Binder design against a Micromonospora DUF4760 domain-containing protein

The site on this target, a DUF4760 domain-containing protein from an unclassified Micromonospora, posed a problem of mixed chemistry. Its largely helical surface interspersed aliphatic and aromatic side chains with amides, acids and arginines, so a binder had to cover nonpolar patches without stranding the polar groups beside them. All structures and effects on binding described here were computed rather than measured.

Target sequence: MTVVFAVRQLRSAQTANQTLVAIELLTRDRSSDEFIRAEDFVLNELAARHPPPGISVSALPVEARHHVVRLSLYYNGLGQMLAFEAVDPRLLMGTVSYRSRQAWRILEPYILAERAQRGETYLSHFEHLVHTATHNPWATAVRKFDLKHFASYPADLGMNDSVTKAKSREHEIA

Starting binder, a 65-residue minibinder with three helices: NDRRRLVALLMVLLSFKALLSDDPEAAFRKAYKKYRKAFPDVSDDDWDEIKRYFRKQLRDFSFDR

Here is the predicted structure of the unmutated complex.
């Protein structure tokens, strides 16, 4: 996509539907190889390779820091859009609620350590996104968006599948 | 409402793309010149806010070596 095309899309969003531009930003960057690698590293390797507490973002080796910064920049940008009311918060929560909460939980000790140098507002929009996501769980989203499901499973599975319900709640809450 | 949303989108778009580049200040300046021309209705005060926001983001995502 060329820069000329991106500029025209932004103008159209100004006159018609800025929400569609925000959705494109949400999905496009998350599909990049760089984002996928950064998210995988943070979620699966960071804490094992560089155990908290006591390590700030600045103190991480360059490769690890690059992944942390890329992921943090993405979620902080989404938090900025949320705080500025640039996008419907329901779209953000439906898209990134689970992953943003996972990322923050892992990154929090590094971010809090970095705030000693950079000030208390460092990555505060990322924190804002996660705080909002935490107070809007998936079960609330199902009800709020009137999400449909196959009726043949929930009644019977719900009576006999309390384990399945517990797994679903643990996944959403974790 | 529409003006505030546009300014917020410009803040995020210009800062995010610039910060991913090898030279964030050069990338921001290039994009700033282009988008300023594309949106003549955005006020000078709003552009100053967009620039201040970029500099704050640059500080937050820059590391001295």
């Amino acid at each position: 996509m060329t820069v000329v095309f991106a500029v025209r899309q932004l103008r159209s969003a100004q006159t018609a539907n800025q929400t569609l531009v925000a959705i494109e930003l949400l999905t496009r960057d998350r599909s990049s190889d760089e984002f996928i690698r950064a998210e995988d590293f943070v979620l699966n390797e960071l804490a094992a390779r560089h155990p908290p507490p006591g390590i700030s973002v600045s103190a991480l080796p360059v490769e690890a820091r690059h992944h942390v910064v890329r992921l943090s920049l993405y979620y902080n940008g989404l938090g900025q859009m949320l705080a500025f009311e640039a996008v419907d918060p329901r779209l953000l929560m439906g898209t990134v609620s689970y992953r943003s909460r996972q990322a923050w939980r892992i990154l929090e000790p590094y971010i809090l350590a970095e705030r000693a140098q950079r000030g208390e507002t460092y990555l505060s929009h990322f924190e804002h996104l996660v705080h909002t996501a935490t107070h809007n769980p998936w079960a609330t989203a199902v009800r709020k968006f009137d999400l449909k499901h196959f009726a043949s499973y929930p009644a019977d599975l719900g009576m006999n599948d309390s384990v399945t319900k517990a797994k679903s709640r643990e996944h959403e809450i974790a | 409402n529409d003006r505030r949303r546009l300014v917020a989108l410009l803040m995020v778009l210009l800062s995010f793309k610039a910060l991913l580049s090898d030279d964030p200040e050069a990338a921001f300046r290039k994009a700033y010149k282009k988008y300023r021309k594309a949106f003549p209705d955005v006020s000078d005060d709003d552009w100053d806010e967009i620039k201040r926001y970029f500099r704050k983001q640059l500080r937050d995502f820059s590391f001295d070596r």

Each candidate was made by mutating the best binder so far, called the reference, and was compared with it.

Candidate 1. In the M11R variant, the predicted interaction with the target was preserved. Binder M11, in helix 1, had rested against target F84, and arginine did the same, probably using the nonpolar stem of its side chain. Binder F61 also reached target Y122, but the starting design remained the reference.

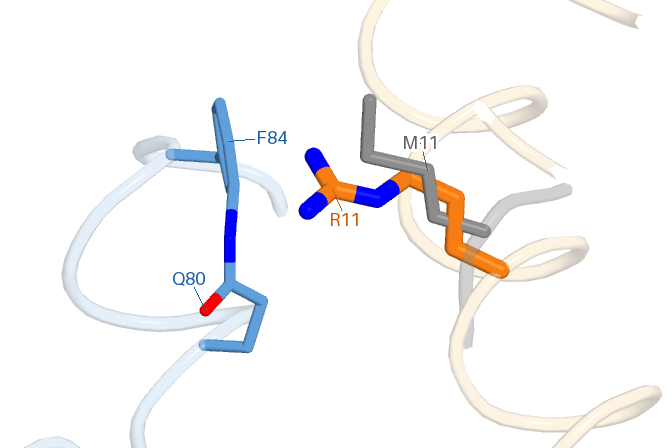
M11R near target Q80 and F84, with the old side chain in gray, the new one in orange and target residues in blue. Dashes in these pictures mark polar contacts in a single prediction; only those that persist from model to model count as bonds in the text.

Candidate 2. The short version for Y35M with F61K: likely worse binding. Binder Y35, in helix 2, had touched target V7, while F61, in helix 3, had lain against target L73 and L123. The variant could not be placed reliably on the target. A charged lysine beside those leucines was a plausible cause, though the effect of Y35M could not be separated out.

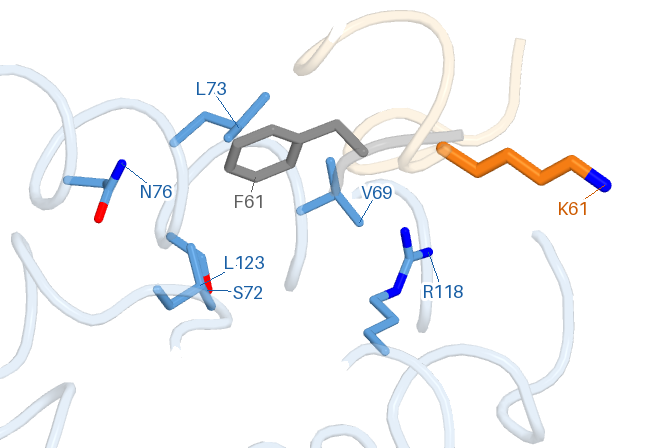
F61K among target V69, L73, R118 and L123.

Candidate 3. Predicted binding strength for the L6Y and S62Q variant seemed lower than for the reference. Binder L6, in helix 1, had met target Q14, and S62, in the tail, had made a backbone hydrogen bond to target R118. Both replacements were bulkier, but with no dependable model of the complex, crowding remained a guess.

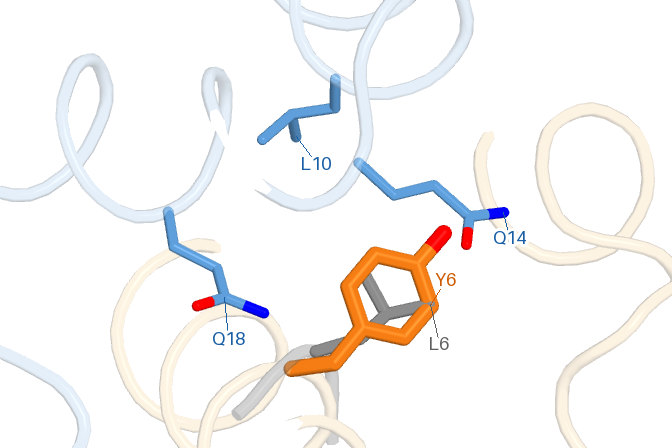
L6Y near target L10, Q14 and Q18.

Candidate 4. In the L9S and L19A variant, the modelled interaction was weakened. These helix 1 leucines had covered different patches, L9 at target Q18 and A86, and L19 at target L73. No trustworthy binding arrangement emerged. Shortening both probably removed too much nonpolar surface.

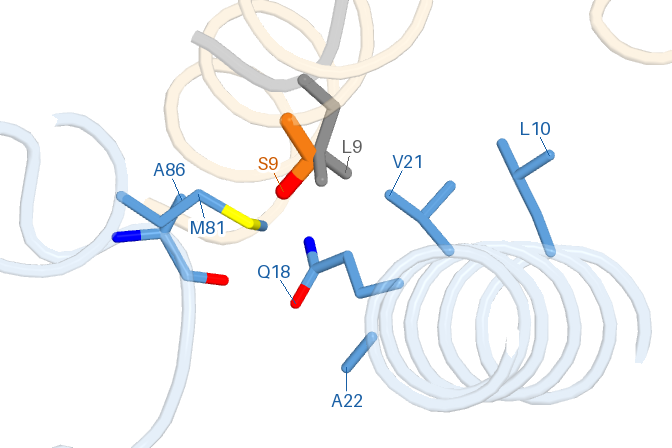
L9S near target Q18, V21, M81 and A86.

Candidate 5. For L9A with V12M, the prediction was likely worse binding. Binder L9 had contacted target Q18 and A86, and V12, a turn further along helix 1, had sat against target M81. The binder's placement again became uncertain. Alanine may have left a gap, or methionine may have been too long for the space valine had filled.

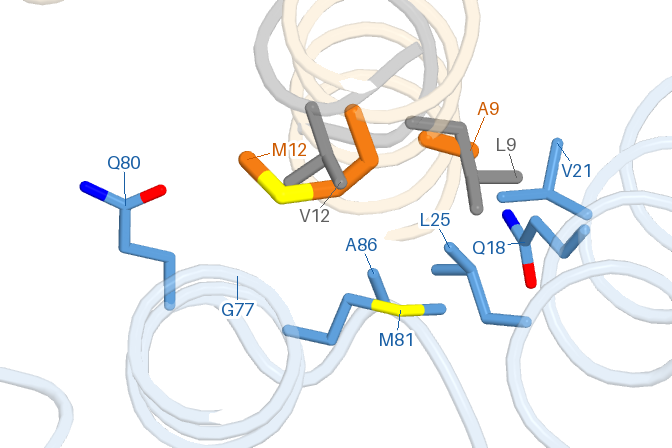
V12M and L9A near target Q18, G77, M81 and A86.

Candidate 6. With R5V and L20W, computed binding strength seemed below that of the reference. In helix 1, binder R5 had only grazed target Q18, E85 and A86, whereas L20 had leaned on target L73. The model settled on no reliable complex. Tryptophan may have been too large there, although losing the arginine could also have mattered.

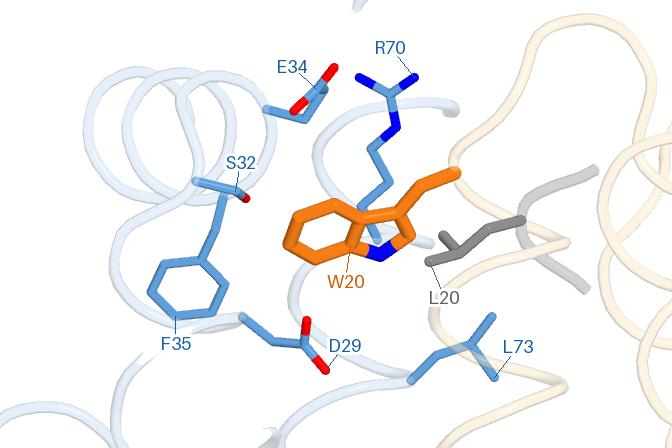
L20W near target D29, F35, R70 and L73.

Candidate 7. In the K34Y variant, the interaction was predicted to be preserved. Binder K34, in helix 2, had touched target V3, while tyrosine found no consistent partner. Binder F61 gained a contact with target Y122. The V3 contact appeared dispensable, and the reference did not change.

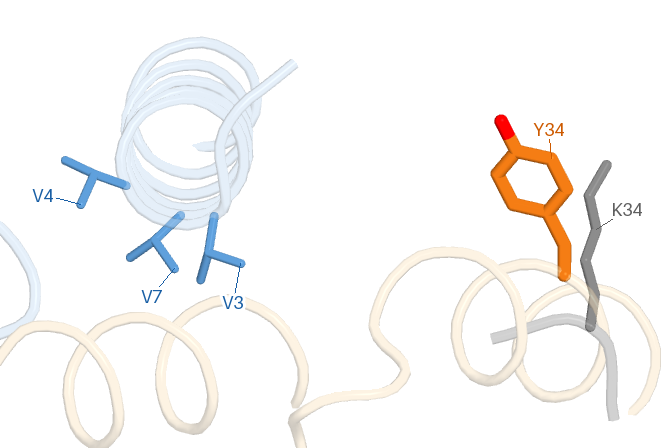
K34Y near target V3, V4 and V7.

Candidate 8. The short version for F16Y: likely much better binding. Binder F16, in helix 1, had nestled against target D29, L73 and Y74, and tyrosine kept these neighbors while adding L25. A ring tipped with a hydroxyl plausibly suited this border between nonpolar residues and an acid. Elsewhere, the backbone of binder D2 bonded to target Q18, and binder L6 reached target N17 and Q18. Binder Y53 stopped resting against target Q80, and binder R59 lost its backbone bond to target R118. This candidate became the reference.

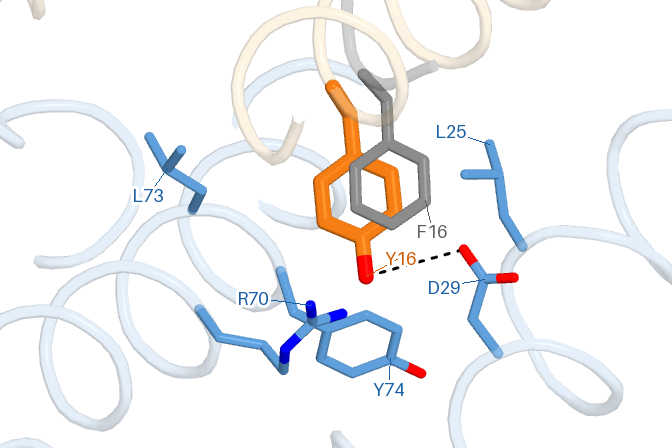
F16Y among target L25, D29, L73 and Y74.

Candidate 9. Predicted binding strength for the D2Y and F63S variant seemed far lower than for the reference. At the start of binder helix 1, tyrosine kept the backbone bond to target Q18, lay against Q14 and Q18, and hydrogen-bonded to N17. In the binder's tail, however, F63 had fitted among target V57, S58, R65, V69 and R118, and serine held none of them. Binder S62 also lost its bond to target R118, and binder L6 left target N17. Removing the ring was the likelier cause.

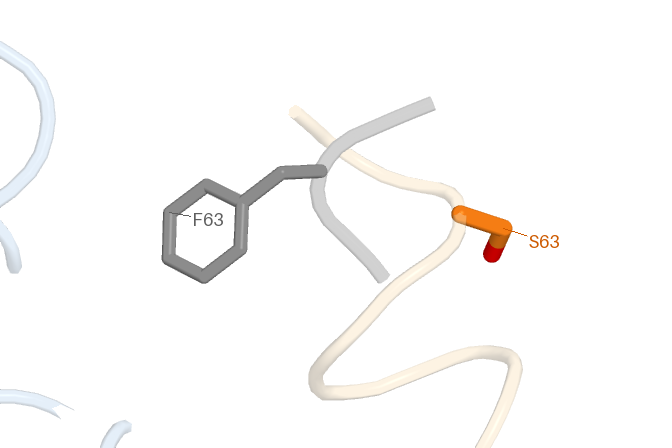
F63S, with the old binder laid onto the new pose and no target residue close enough to be drawn.

Candidate 10. In the L13H and Q57L variant, the computed interaction was greatly weakened. Binder L13, in helix 1, had spanned target V21, E24 and L25, but histidine kept only L25. In helix 3, Q57 had brushed target N76 and Q80, and leucine engaged neither. Binder Y16 shifted from target L25 toward N76, among other rearrangements along helix 1. A polar ring on a largely nonpolar patch and a leucine beside amides both looked mismatched.

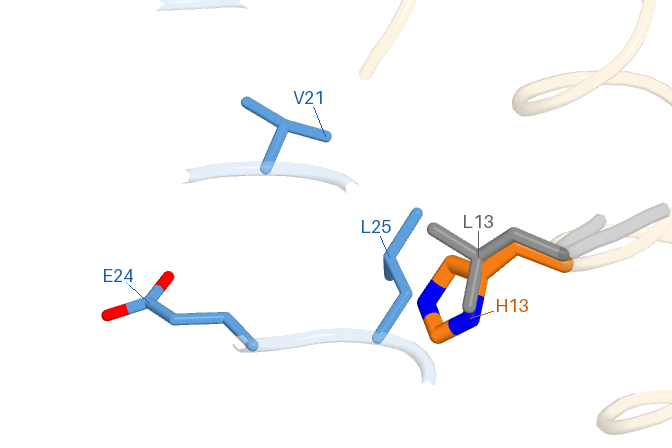
L13H near target V21, E24 and L25.

Candidate 11. For L13I with F61H, the forecast was likely better binding. Isoleucine at binder position 13 kept target L25 and exchanged V21 and E24 for A22. Histidine at binder position 61 retained the phenylalanine's contacts with target L73, Y122 and L123. Binder L6 lost target Q18, and binder R65 came close to the like-charged target R65. These changes did not clearly explain the gain or assign it to either mutation. Both were carried into the new reference.

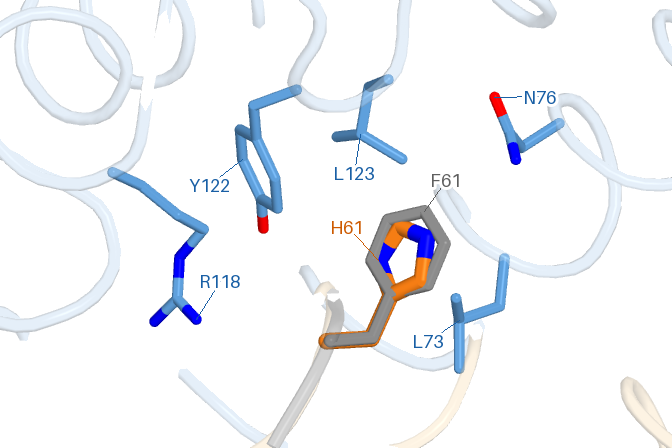
F61H among target L73, R118, Y122 and L123.

Candidate 12. With L20M and Y53R, modelled binding strength seemed far below that of the reference. Methionine at binder position 20 kept the leucine's contact with target R70 and added L73. In helix 3, binder Y53 had hydrogen-bonded to target Q80 and lain against F84, whereas arginine only skimmed F84. The lost contacts pointed to Y53R, though it was not tested alone.

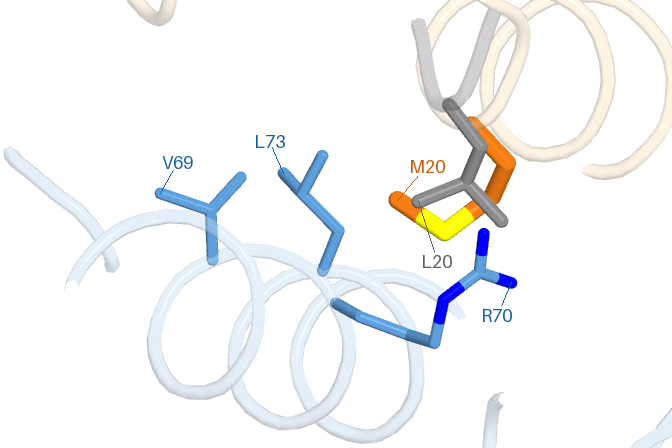
L20M near target V69, R70 and L73.

Candidate 13. In the Y16V and K17I variant, the predicted interaction was sharply weakened. In the reference, binder Y16 had contacted target L26, D29, L73 and Y74 and hydrogen-bonded to D29, while its neighbor K17 had formed a salt bridge with the same acid. Valine made only glancing contact with target L25, L73 and G77, and isoleucine made nothing lasting. A new backbone bond from binder L20 to target R70 evidently could not offset losing both the ring and the polar bonds to D29.

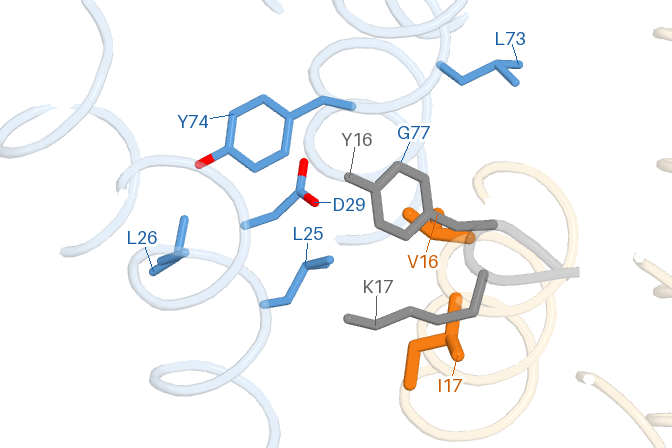
Y16V and K17I near target L25, D29, L73 and Y74.

Candidate 14. The short version for Y53M with H61S: likely much worse binding. Methionine at binder position 53 gave up the hydrogen bond to target Q80 and the contact with F84, only brushing Q80. Serine at binder position 61 hardly reached target L73 and R118, where histidine had covered L73, Y122 and L123. The R65 residues of binder and target moved apart, but any relief was apparently outweighed by stripping the rings from helix 3.

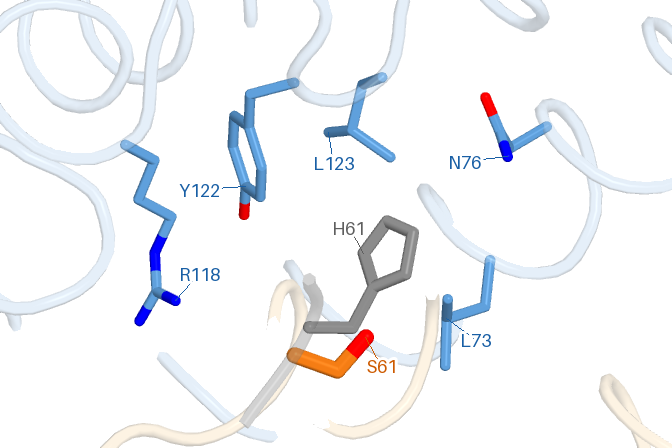
H61S near target L73, R118, Y122 and L123.

Candidate 15. Predicted binding strength for the R3Q and Q57E variant seemed higher than for the reference. Binder R3, in helix 1, had lacked a regular partner, and glutamine touched target Q14 only lightly. Glutamate at binder position 57 kept the hydrogen bond that glutamine had made to target Q80. The contacts explained little, although a charged acceptor or the binder's lower positive charge might have helped. Both mutations entered the reference.

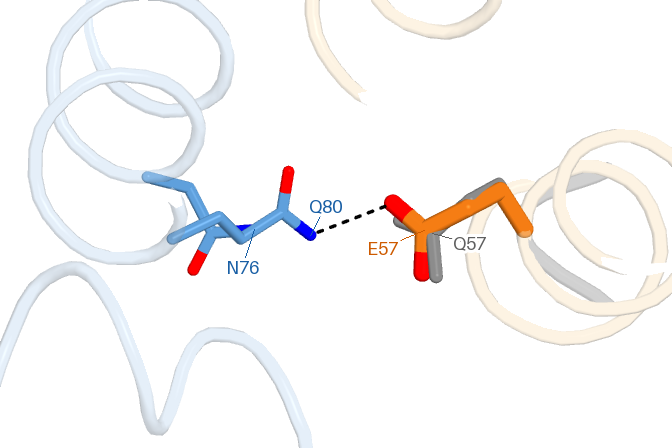
Q57E near target N76 and Q80.

Candidate 16. In the K17R and Y53E variant, the modelled interaction was weakened. Arginine at binder position 17 maintained the lysine's salt bridges with target E24 and D29. Glutamate at binder position 53 lost target F84 and the hydrogen bond to Q80, which it scarcely reached, and binder I13 slipped off target L25. Suspicion again fell on removing the ring at position 53.

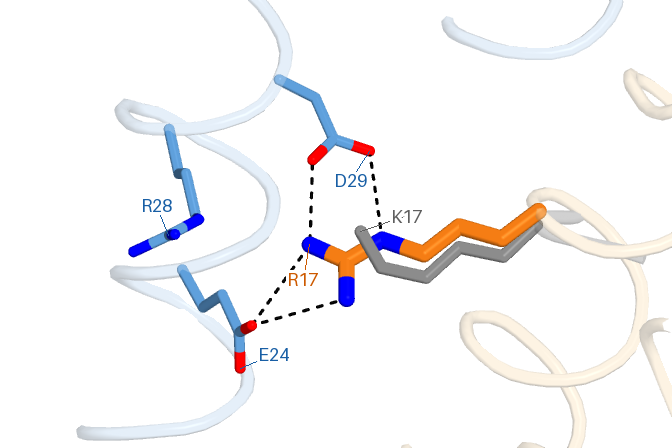
K17R near target E24, R28 and D29.

Candidate 17. For L9T, the prediction was likely no change. Binder L9 had contacted target Q18, M81 and A86, and threonine kept only M81. The full reach of leucine thus seemed unnecessary in this background. Threonine's branch may have supplied something that serine and alanine lacked, but those had been tested alongside other mutations. The reference kept its leucine.

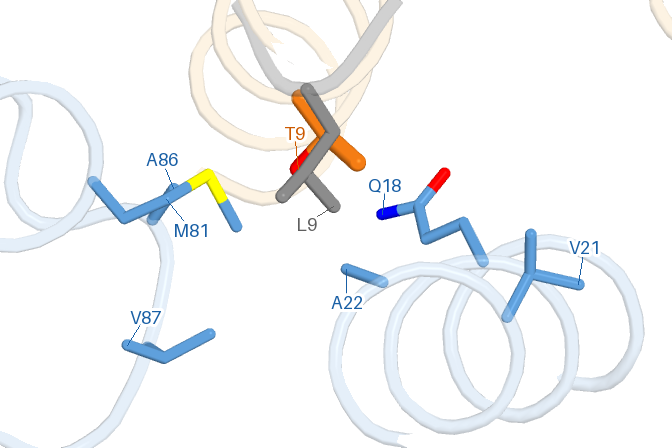
L9T near target Q18, M81 and A86.

Candidate 18. With Y53F, computed binding strength seemed level with the reference. Phenylalanine at binder position 53 could not hydrogen-bond to target Q80, yet it lay against both Q80 and F84. Together with the arginine, methionine and glutamate variants, this suggested that the ring mattered more than the hydroxyl. The mutation was not carried forward.

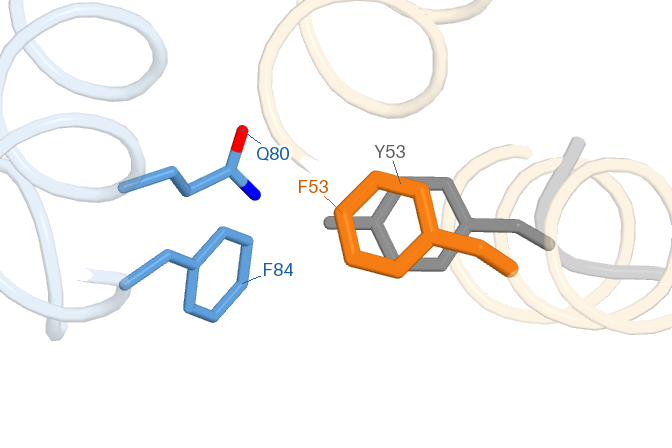
Y53F beside target Q80 and F84.

The best design overall was candidate 15, carrying R3Q, L13I, F16Y, Q57E and F61H. It was predicted to bind far better than the starting design, and its interface was modelled with confidence.

Final sequence: NDQRRLVALLMVILSYKALLSDDPEAAFRKAYKKYRKAFPDVSDDDWDEIKRYFRKELRDHSFDR

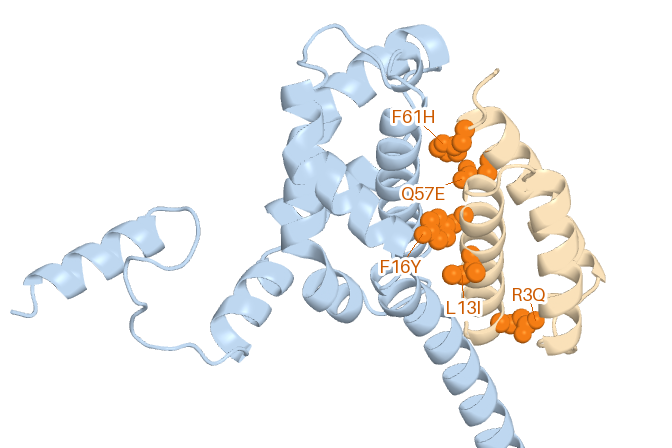
The whole final complex, with the target in pale blue, the binder in pale orange and the side chains that differ from the start as orange spheres.

The predictions favored a binder whose first helix laid a nonpolar face, including positions 9, 12, 13, 19 and 20, across target V21, L25, L73 and M81. Tyrosine at binder position 16, reaching the target's leucines and D29 together, gave the only gain traceable to a single mutation. Next to it, a basic side chain at position 17 paired with target E24 and D29.

Toward the binder's other end, the models favored rings: tyrosine or phenylalanine at 53 against target F84, histidine or phenylalanine at 61 against target L73, Y122 and L123, and phenylalanine at 63 among target V57, V69 and R118. Binder position 57 appeared to suit a polar partner for target Q80, while arginine at 11, tyrosine at 34 and threonine at 9 were tolerated.

The predictions argued against replacing the rings at binder positions 16, 53, 61 and 63 with non-aromatic side chains, and against histidine at 13 or leucine at 57. More tentatively, they discouraged very small residues at 9 and 19 and added bulk at 6, 12 and 20. All of these cautions came from paired mutations, so they were less certain than the preference for tyrosine at 16.